# Mutating a nanobody against a Chloroflexota EVE domain-containing protein

The target is an EVE domain-containing protein from Chloroflexota.

Target sequence: MPTPGIKLVRAGWNDDAIIGFSDRGAARWHDSLPPGTRMLVYETTSKPKGSTAKGAKAIVGEVEVTGTFEEGEQLRAPGEDHDRLLPVKTVIRRNDANPVPLERVREIIDDPKWPRMGETWKPLTETQYRELVQLLRGE

Starting nanobody, numbered sequentially along the chain: QVQLQESGGGLVQPGGSLRLSCAASGTPVSKLALGWYRQAPGKERELVASIFRLGTINYAESVEGRFTISRDNVKNTLYLQMNSLKPEDTAMYYCRDILRDSWGQGTQVTVSS

Modelled complex:
């Protein structure tokens, strides 16, 4: 089983068909993100340009990687970073989820300073993953 | 820039079938990552099915086994075959170029007695 993790996304994520990485992030994590990888989606307060979305500061859903990185064109306004795009399918839909707030995530991963700038993928132990998924499902 | 035009929507009884088409121009469909999305009144738009350049196909759990996404490189068209339709499938259906975030105008599907 591939190592599960938490993926940070900007505000406004809504069970999309892809998960975006910067070119640098994709290069760093490519070998760690094979099909079958489970991602808990953490929505930050960071907004795409022109967005009015409010970020949840919480894990809001779960996806599973279903393909390899596709070359992406810019999904945002000109002048923003290009995304490398990873096909995913939804495992726990946002509207079916019980959001797991930042403070609870920090307790479970035992890291009171998470998330750190520049780190959008956080690998999890099996125990951390199972605890977070139980909370996300409201169990 | 790709342009997308949906067609094939209509009124159908529960249990019936429809095939939606999304004609693409400007780029071959074989070079696109494409998805069908739907939006019911008062709801947010949701992914129904996707097909990626390298062949990956994904379906929403609510339609898996009933809907089939495909593309025809000769006609440069994306399809959604919808079988065993249910009232909850009633929505405006949209075709999307996923990588460029480009949308068609939509086609209405209504499943009703």
């Amino acid at each position: 089983m591939p190592t599960p993790g938490i993926k940070l996304v900007r505000a406004g994520w809504n069970d999309d068909a892809i998960i975006g990485f910067s070119d640098r992030g994709a290069a760093r994590w490519h070998d760690s993100l094979p099909p079958g990888t489970r991602m808990l989606v953490y929505e930050t307060t960071s907004k795409p340009k022109g967005s009015t979305a409010k970020g949840a500061k919480a894990i809001v859903g779960e996806v599973e990687v279903t393909g390899t990185f596709e070359e992406g064109e810019q999904l945002r306004a000109p002048g923003e970073d290009h995304d490398r795009l990873l096909p995913v399918k939804t495992v726990i839909r946002r509207n079916d989820a019980n959001p797991v707030p930042l403070e609870r995530v920090r307790e479970i991963i035992d890291d009171p300073k998470w998330p750190r700038m520049g780190e959008t993928w956080k690998p999890l132990t099996e125990t951390q993953y199972r605890e977070l998924v139980q909370l996300l499902r409201g169990e | 820039q790709v342009q997308l035009q949906e067609s094939g929507g209509g009124l159908v009884q529960p249990g019936g079938s429809l095939r939606l088409s999304c004609a693409a121009s400007g780029t071959p469909v074989s070079k696109l990552a494409l998805g069908w999305y739907r939006q019911a009144p008062g709801k947010e738009r949701e992914l129904v099915a996707s097909i990626f350049r390298l062949g990956t196909i994904n379906y929403a759990e609510s339609v898996e086994g009933r809907f089939t996404i495909s593309r025809d490189n000769v006609k440069n068209t994306l399809y959604l075959q919808m079988n065993s339709l249910k009232p909850e499938d009633t929505a405006m259906y949209y075709c999307r170029d996923i990588l460029r975030d480009s949308w068609g105008q939509g086609t209405q599907v209504t499943v009703s007695s």

All structures and binding effects here are computed predictions, not experimental findings.

## Leu54Lys, Leu99Ile, Arg100Lys

What do a lysine in CDR2 and two conservative CDR3 swaps do?

Result: The modelled interaction gets stronger, and this variant becomes the incumbent.

Binder Lys54 hydrogen-bonds to target Thr68 and the Phe69 backbone, replacing leucine's contacts with Glu70. Ile99 leaves target Leu85 for Glu70, Gly72 and Glu73, while Lys100 forms a salt bridge with Glu73 where arginine had no stable partner. Lysine plausibly suits this acidic stretch, though no mutation can take sole credit.

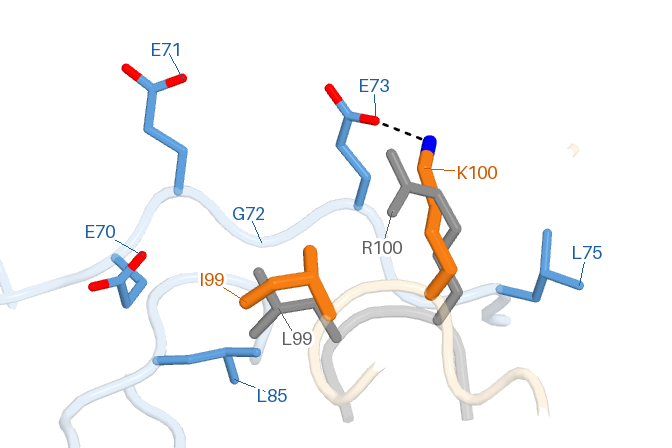
Leu99Ile and Arg100Lys near target Glu70, Glu73 and Leu85, with old side chains gray, new ones orange and target residues blue. Each close-up shows one of several predicted models, with close polar atoms joined by dashes; the text counts only contacts that most of the models share.

## Phe52Tyr, Ile98Met, Ile99Phe

Is there room for a hydroxyl in CDR2 and longer side chains in CDR3?

Result: The modelled interaction is far weaker.

No reliable binding arrangement emerges. In the incumbent, binder Phe52 and Ile98 both rest on target Ile18, so altering them together may disturb a shared hydrophobic patch.

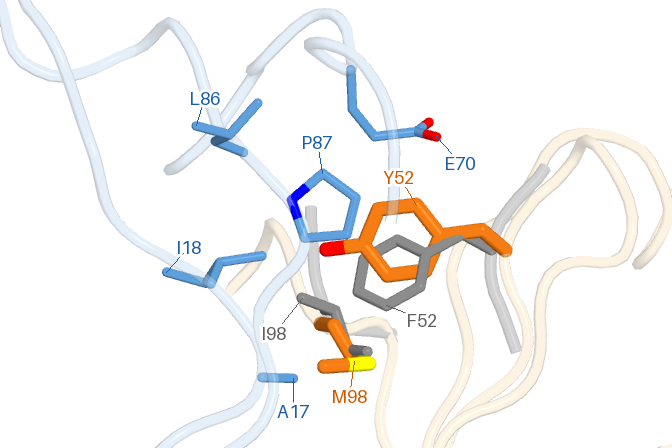
Phe52Tyr and Ile98Met overlaid on the incumbent's pose, near target Ala17, Ile18 and Pro87.

## Phe52Asn, Lys54Glu, Ile99Leu

How does a more polar, acidic CDR2 fare, with leucine back at 99?

Result: This weakens the modelled interaction sharply.

The nanobody's placement becomes uncertain. Asparagine probably cannot replace the ring lying against target Ala17, Ile18, Glu70 and Pro87, and binder Glu54 may be repelled by Glu70.

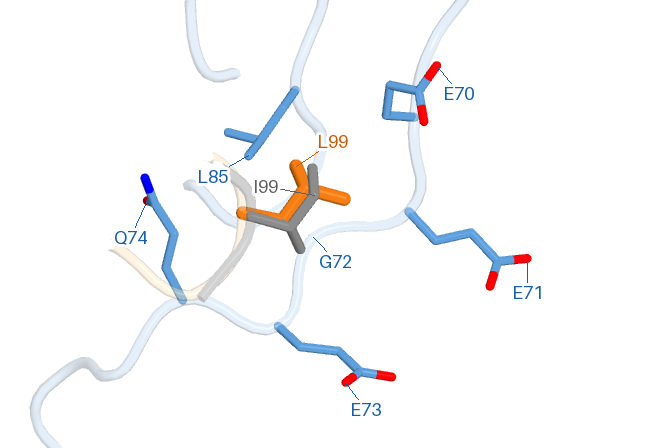
Ile99Leu overlaid on the incumbent's pose, near target Glu70, Glu73 and Leu85.

## Arg53His, Thr56Ser, Ile99Asn

What happens with histidine and serine in CDR2 and an amide in CDR3?

Result: A much weaker modelled interaction follows.

Binder Arg53 had a salt bridge with target Glu70 and a hydrogen bond to the Glu71 backbone; histidine only grazes Glu70. Ser56 swaps packing on target Thr66 for a hydrogen bond to its backbone, and Asn99 bonds to the Glu73 backbone while touching Leu85. The new bonds apparently fail to cover the losses.

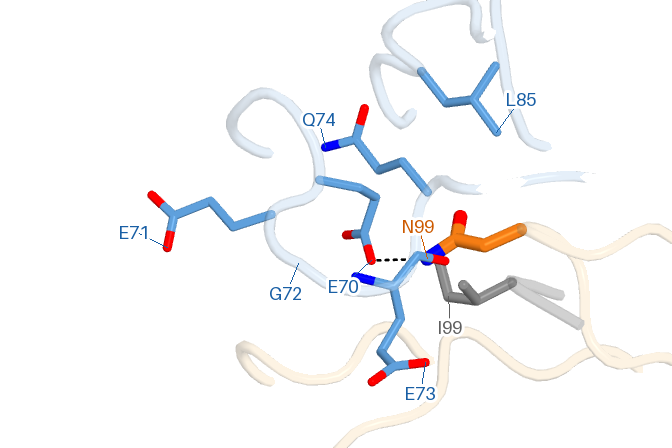
Ile99Asn beside target Glu70, Glu73 and Leu85.

## Phe52Leu, Ile99Leu, Lys100Arg

Can leucine replace the CDR2 ring while CDR3 returns to its starting sequence?

Result: The modelled interaction falls off steeply.

The model finds no convincing fit. The variant shrinks binder residue 52 and removes the lysine paired with target Glu73, and either could contribute.

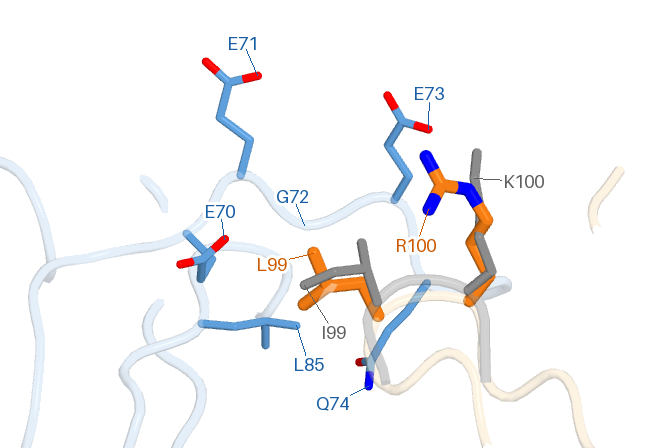
Ile99Leu and Lys100Arg overlaid on the incumbent's pose, near target Glu70, Gly72 and Glu73.

## Phe52Lys, Asn58Met, Ile98Tyr

What if CDR2 takes lysine and methionine, and CDR3 a tyrosine?

Result: The modelled interaction becomes far weaker.

No dependable pose is found. Binder Lys52 would bring charge to target Ile18 and Pro87, Met58 lacks the amide that bonded to Thr66, and Tyr98 may crowd Ile18.

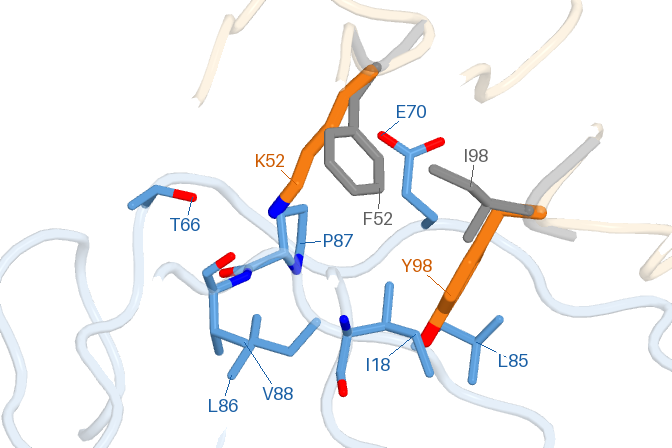
Phe52Lys and Ile98Tyr overlaid on the incumbent's pose, near target Ile18, Glu70 and Pro87.

## Arg53Pro

What does proline do in place of a salt-bridging CDR2 arginine?

Result: The modelled interaction strengthens, giving a new incumbent.

Binder Pro53 gives up arginine's polar bonds and sits against target Glu70 and Leu75. The whole nanobody shifts: its CDR1 residues Thr27 and Lys31 reach target Gln74, and framework Glu44 hydrogen-bonds to target Asn95. Binder Tyr37 loses its bond to target Asp16, and Lys54 its bond to Thr68.

Proline may stiffen the loop in a shape that favors this seating. Here a single mutation rearranges contacts far from its own site.

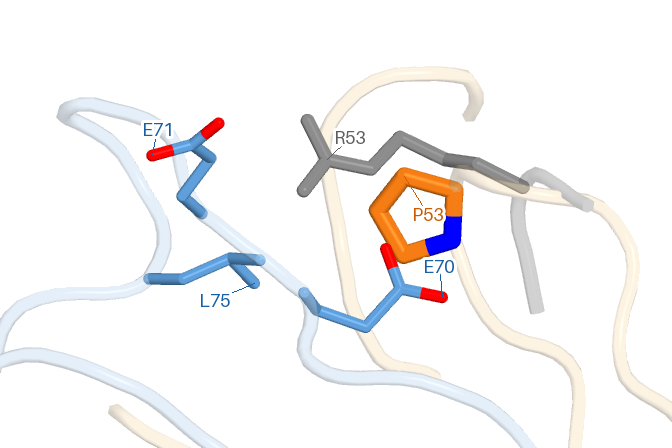
Arg53Pro beside target Glu70, Glu71 and Leu75.

## Phe52Tyr, Asn58Arg, Ile98Pro

How do tyrosine and arginine in CDR2 combine with proline in CDR3?

Result: Together they make the modelled interaction much weaker.

Binder Tyr52 adds a hydrogen bond to the target's Ala17 backbone. Arg58 still bonds to target Thr66 but no longer nestles against it, and Pro98 touches Asp16 and Ile18 instead of Ala17 and Ile18. The nanobody moves again and CDR1 lets go of target Gln74, which may outweigh the new contacts.

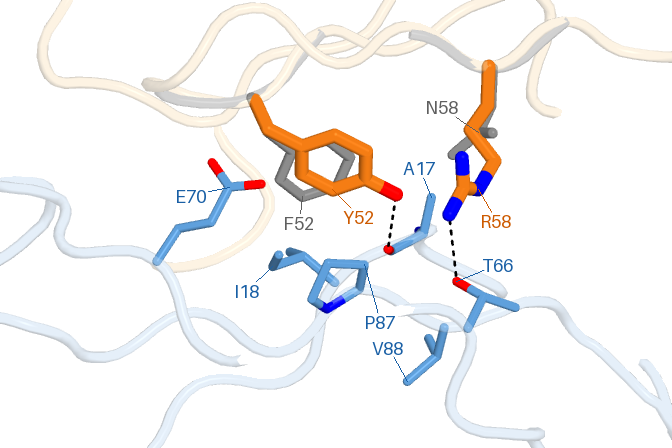
Phe52Tyr and Asn58Arg near target Ala17, Thr66 and Pro87, with the old binder laid onto the new pose.

## Thr27Val, Asn58Gln, Ile99Trp

What comes of valine in CDR1, a longer amide in CDR2 and tryptophan in CDR3?

Result: The modelled interaction gets weaker.

Binder Val27 hardly reaches target Gln74, and Gln58 touches Thr66 without asparagine's hydrogen bond. Ile99 lay against target Ile18, Leu75, Arg76, Ala77 and Leu85, whereas the larger tryptophan keeps only the leucines. All three sites lose contact, so the cost may be shared.

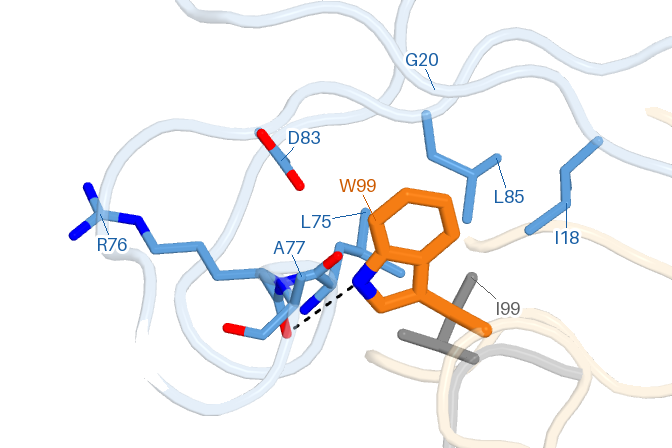
Ile99Trp among target Ile18, Leu75, Arg76 and Leu85.

## Phe52Tyr, Ile99Ala, Asp101Asn

How does tyrosine at 52 fare alongside a smaller, less acidic CDR3?

Result: The modelled interaction is stronger, and the variant takes over as incumbent.

Binder Tyr52 keeps the ring's packing on target Ile18, Glu70 and Pro87 and hydrogen-bonds to the Ala17 backbone. Ala99 touches only target Leu75, while neighboring binder Lys100 now leans on target Arg76. Neither aspartate nor asparagine at 101 makes a lasting contact.

The new hydrogen bond is a plausible contributor, though not isolated here. Unlike the earlier Tyr52 variants, this one retains Ile98.

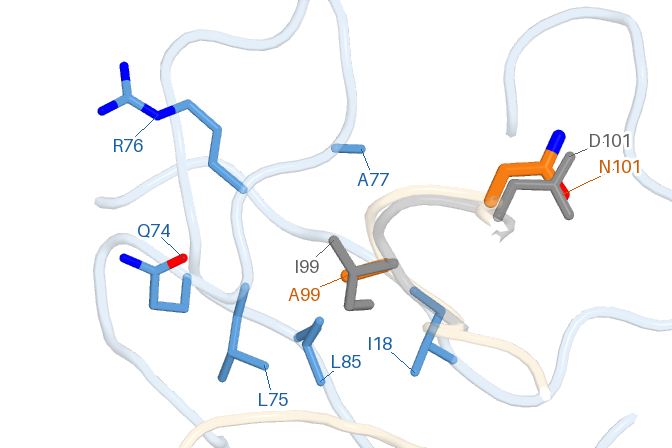
Ile99Ala and Asp101Asn, with target Leu75, Arg76 and Leu85.

## Tyr52Leu

Can an aliphatic side chain do this CDR2 tyrosine's job?

Result: Leucine leaves the modelled interaction weaker.

Binder Leu52 still contacts target Ile18, Glu70 and Pro87 but cannot hydrogen-bond to the Ala17 backbone. Binder Lys54 regains its bond to target Thr68, without making up the difference. This suggests that tyrosine's hydroxyl, its ring or both add something beyond plain hydrophobic contact.

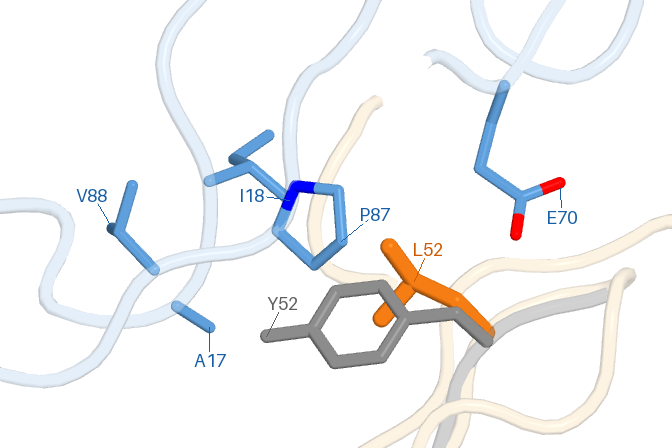
Tyr52Leu among target Ala17, Ile18, Glu70 and Pro87.

## Tyr52Glu, Thr56Ile, Arg96Lys

What do glutamate and isoleucine in CDR2 do, together with lysine in CDR3?

Result: The modelled interaction suffers a large drop.

The complex has no well-defined arrangement. Binder Glu52 would put acid beside target Glu70, and Ile56 adds bulk where threonine met Thr66, Gly67 and Pro87. Binder Arg96 only brushed target Asp16, making its replacement a less obvious suspect.

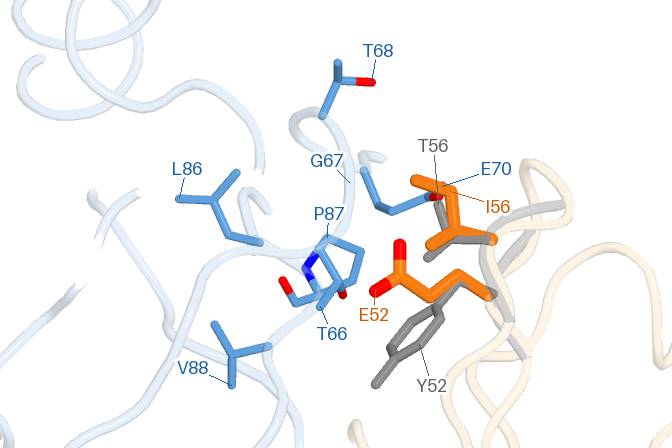
Tyr52Glu and Thr56Ile overlaid on the incumbent's pose, near target Thr66, Glu70 and Pro87.

## Ala33Phe

Binder Ala33 in CDR1 lies just within reach of target Leu75, so what does a ring do there?

Result: It greatly weakens the modelled interaction.

No trustworthy pose remains. Although phenylalanine and leucine are chemically compatible, there may be no space for the ring.

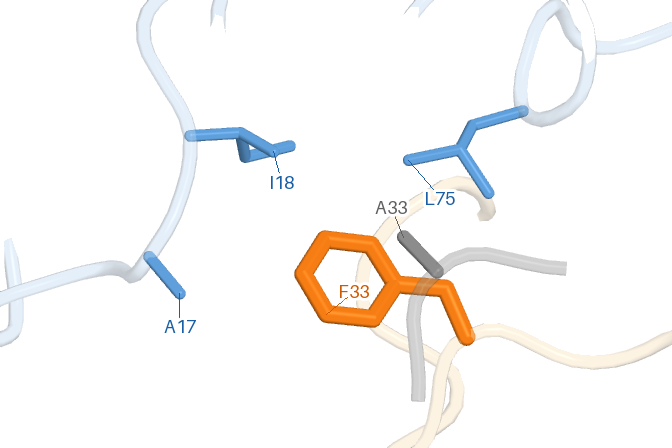
Ala33Phe near target Ala17, Ile18 and Leu75.

## Ala33Arg

Does a flexible, charged side chain behave differently at the same site?

Result: Again, the modelled interaction is far weaker.

The model cannot settle on a placement. Since two very different large residues both fare badly near target Leu75, size is the likeliest shared cause. A residue with little contact is not necessarily free to change.

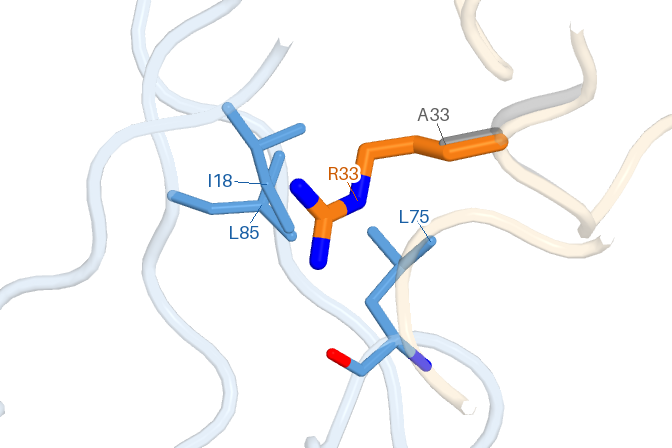
Ala33Arg overlaid on the incumbent's pose, near target Ile18, Leu75 and Leu85.

## Tyr52Leu, Lys54Asp, Ile98Met

What happens when leucine at 52 is joined by aspartate in CDR2 and methionine in CDR3?

Result: The modelled interaction weakens dramatically.

The docking becomes unreliable. Tyr52Leu alone cost less, which implicates the added mutations. Binder Asp54 may repel target Glu70, which lysine lay against, and Met98 may fit Ala17 and Ile18 less well than branched isoleucine.

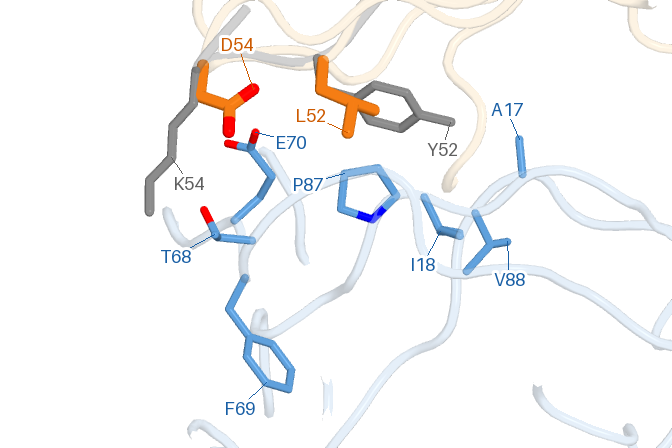
Tyr52Leu and Lys54Asp overlaid on the incumbent's pose, near target Ile18, Phe69 and Glu70.

## Tyr52Arg

How does a positive charge fare at binder position 52, next to target Glu70?

Result: The modelled interaction ends up much weaker.

No credible pose is predicted. Tyrosine also covered target Ile18 and Pro87, so the site probably needs nonpolar packing more than a charge partner.

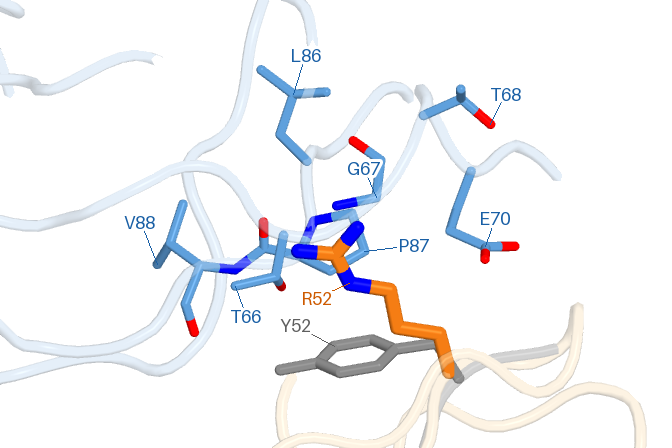
Tyr52Arg overlaid on the incumbent's pose, near target Thr66, Glu70 and Pro87.

## Pro53His, Ala99Ile, Lys100Ser

What follows from histidine in CDR2 with isoleucine and serine in CDR3?

Result: The modelled interaction is greatly weakened.

Binder His53 makes a backbone hydrogen bond with target Glu70 but gives up proline's packing on Glu70 and Leu75. Ile99 adds contact with target Leu85, while Ser100 loses lysine's packing and hydrogen bond at Arg76. CDR1 also leaves target Gln74, suggesting that the seating gained with proline is partly undone.

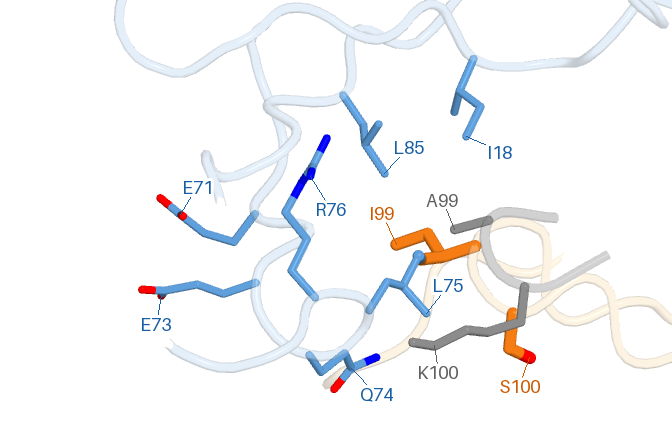
Ala99Ile and Lys100Ser near target Leu75, Arg76 and Leu85.

## The final design

The best design overall is the incumbent produced by Phe52Tyr, Ile99Ala and Asp101Asn. Relative to the start, it carries Phe52Tyr, Arg53Pro, Leu54Lys, Leu99Ala, Arg100Lys and Asp101Asn. Its modelled interaction is far stronger, and its interface is predicted with confidence.

Final sequence: QVQLQESGGGLVQPGGSLRLSCAASGTPVSKLALGWYRQAPGKERELVASIYPKGTINYAESVEGRFTISRDNVKNTLYLQMNSLKPEDTAMYYCRDIAKNSWGQGTQVTVSS

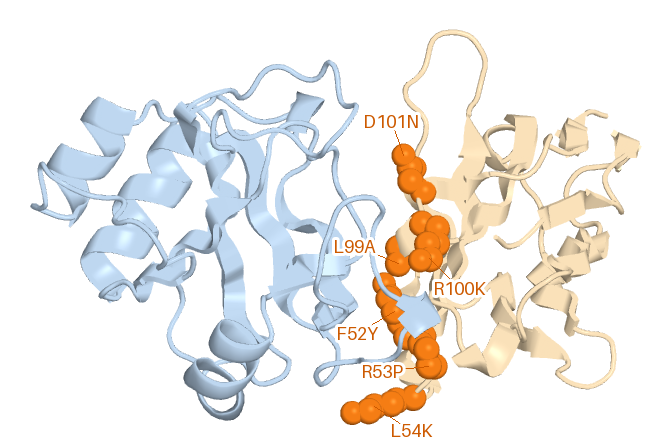
The whole final complex, with the target pale blue, the binder pale orange and side chains that differ from the start as orange spheres.

## What this target wants

The predictions favor an interface centered on CDR2. Binder position 52 does best with an aromatic ring against target Ile18, Glu70 and Pro87, with tyrosine also bonding to the Ala17 backbone. Proline at 53 meets target Glu70 and Leu75, and lysine at 54 lies along Phe69 and Glu70. Binder Thr56 and Asn58 supply short polar side chains at target Thr66.

In CDR3, the favored combination is Ile98 on target Ala17 and Ile18, a small Ala99 on Leu75, and Lys100 bonding to the Arg76 backbone. At the edges, binder Thr27 and Lys31 touch target Gln74, and framework Glu44 reaches target Asn95.

The clearest things to avoid in the binder are bulk at 33 and arginine or leucine in place of Tyr52, each tested alone. The predictions also disfavor acids at 52 or 54, histidine at 53 and replacements for Asn58 or Ile98, though those appeared only alongside other mutations.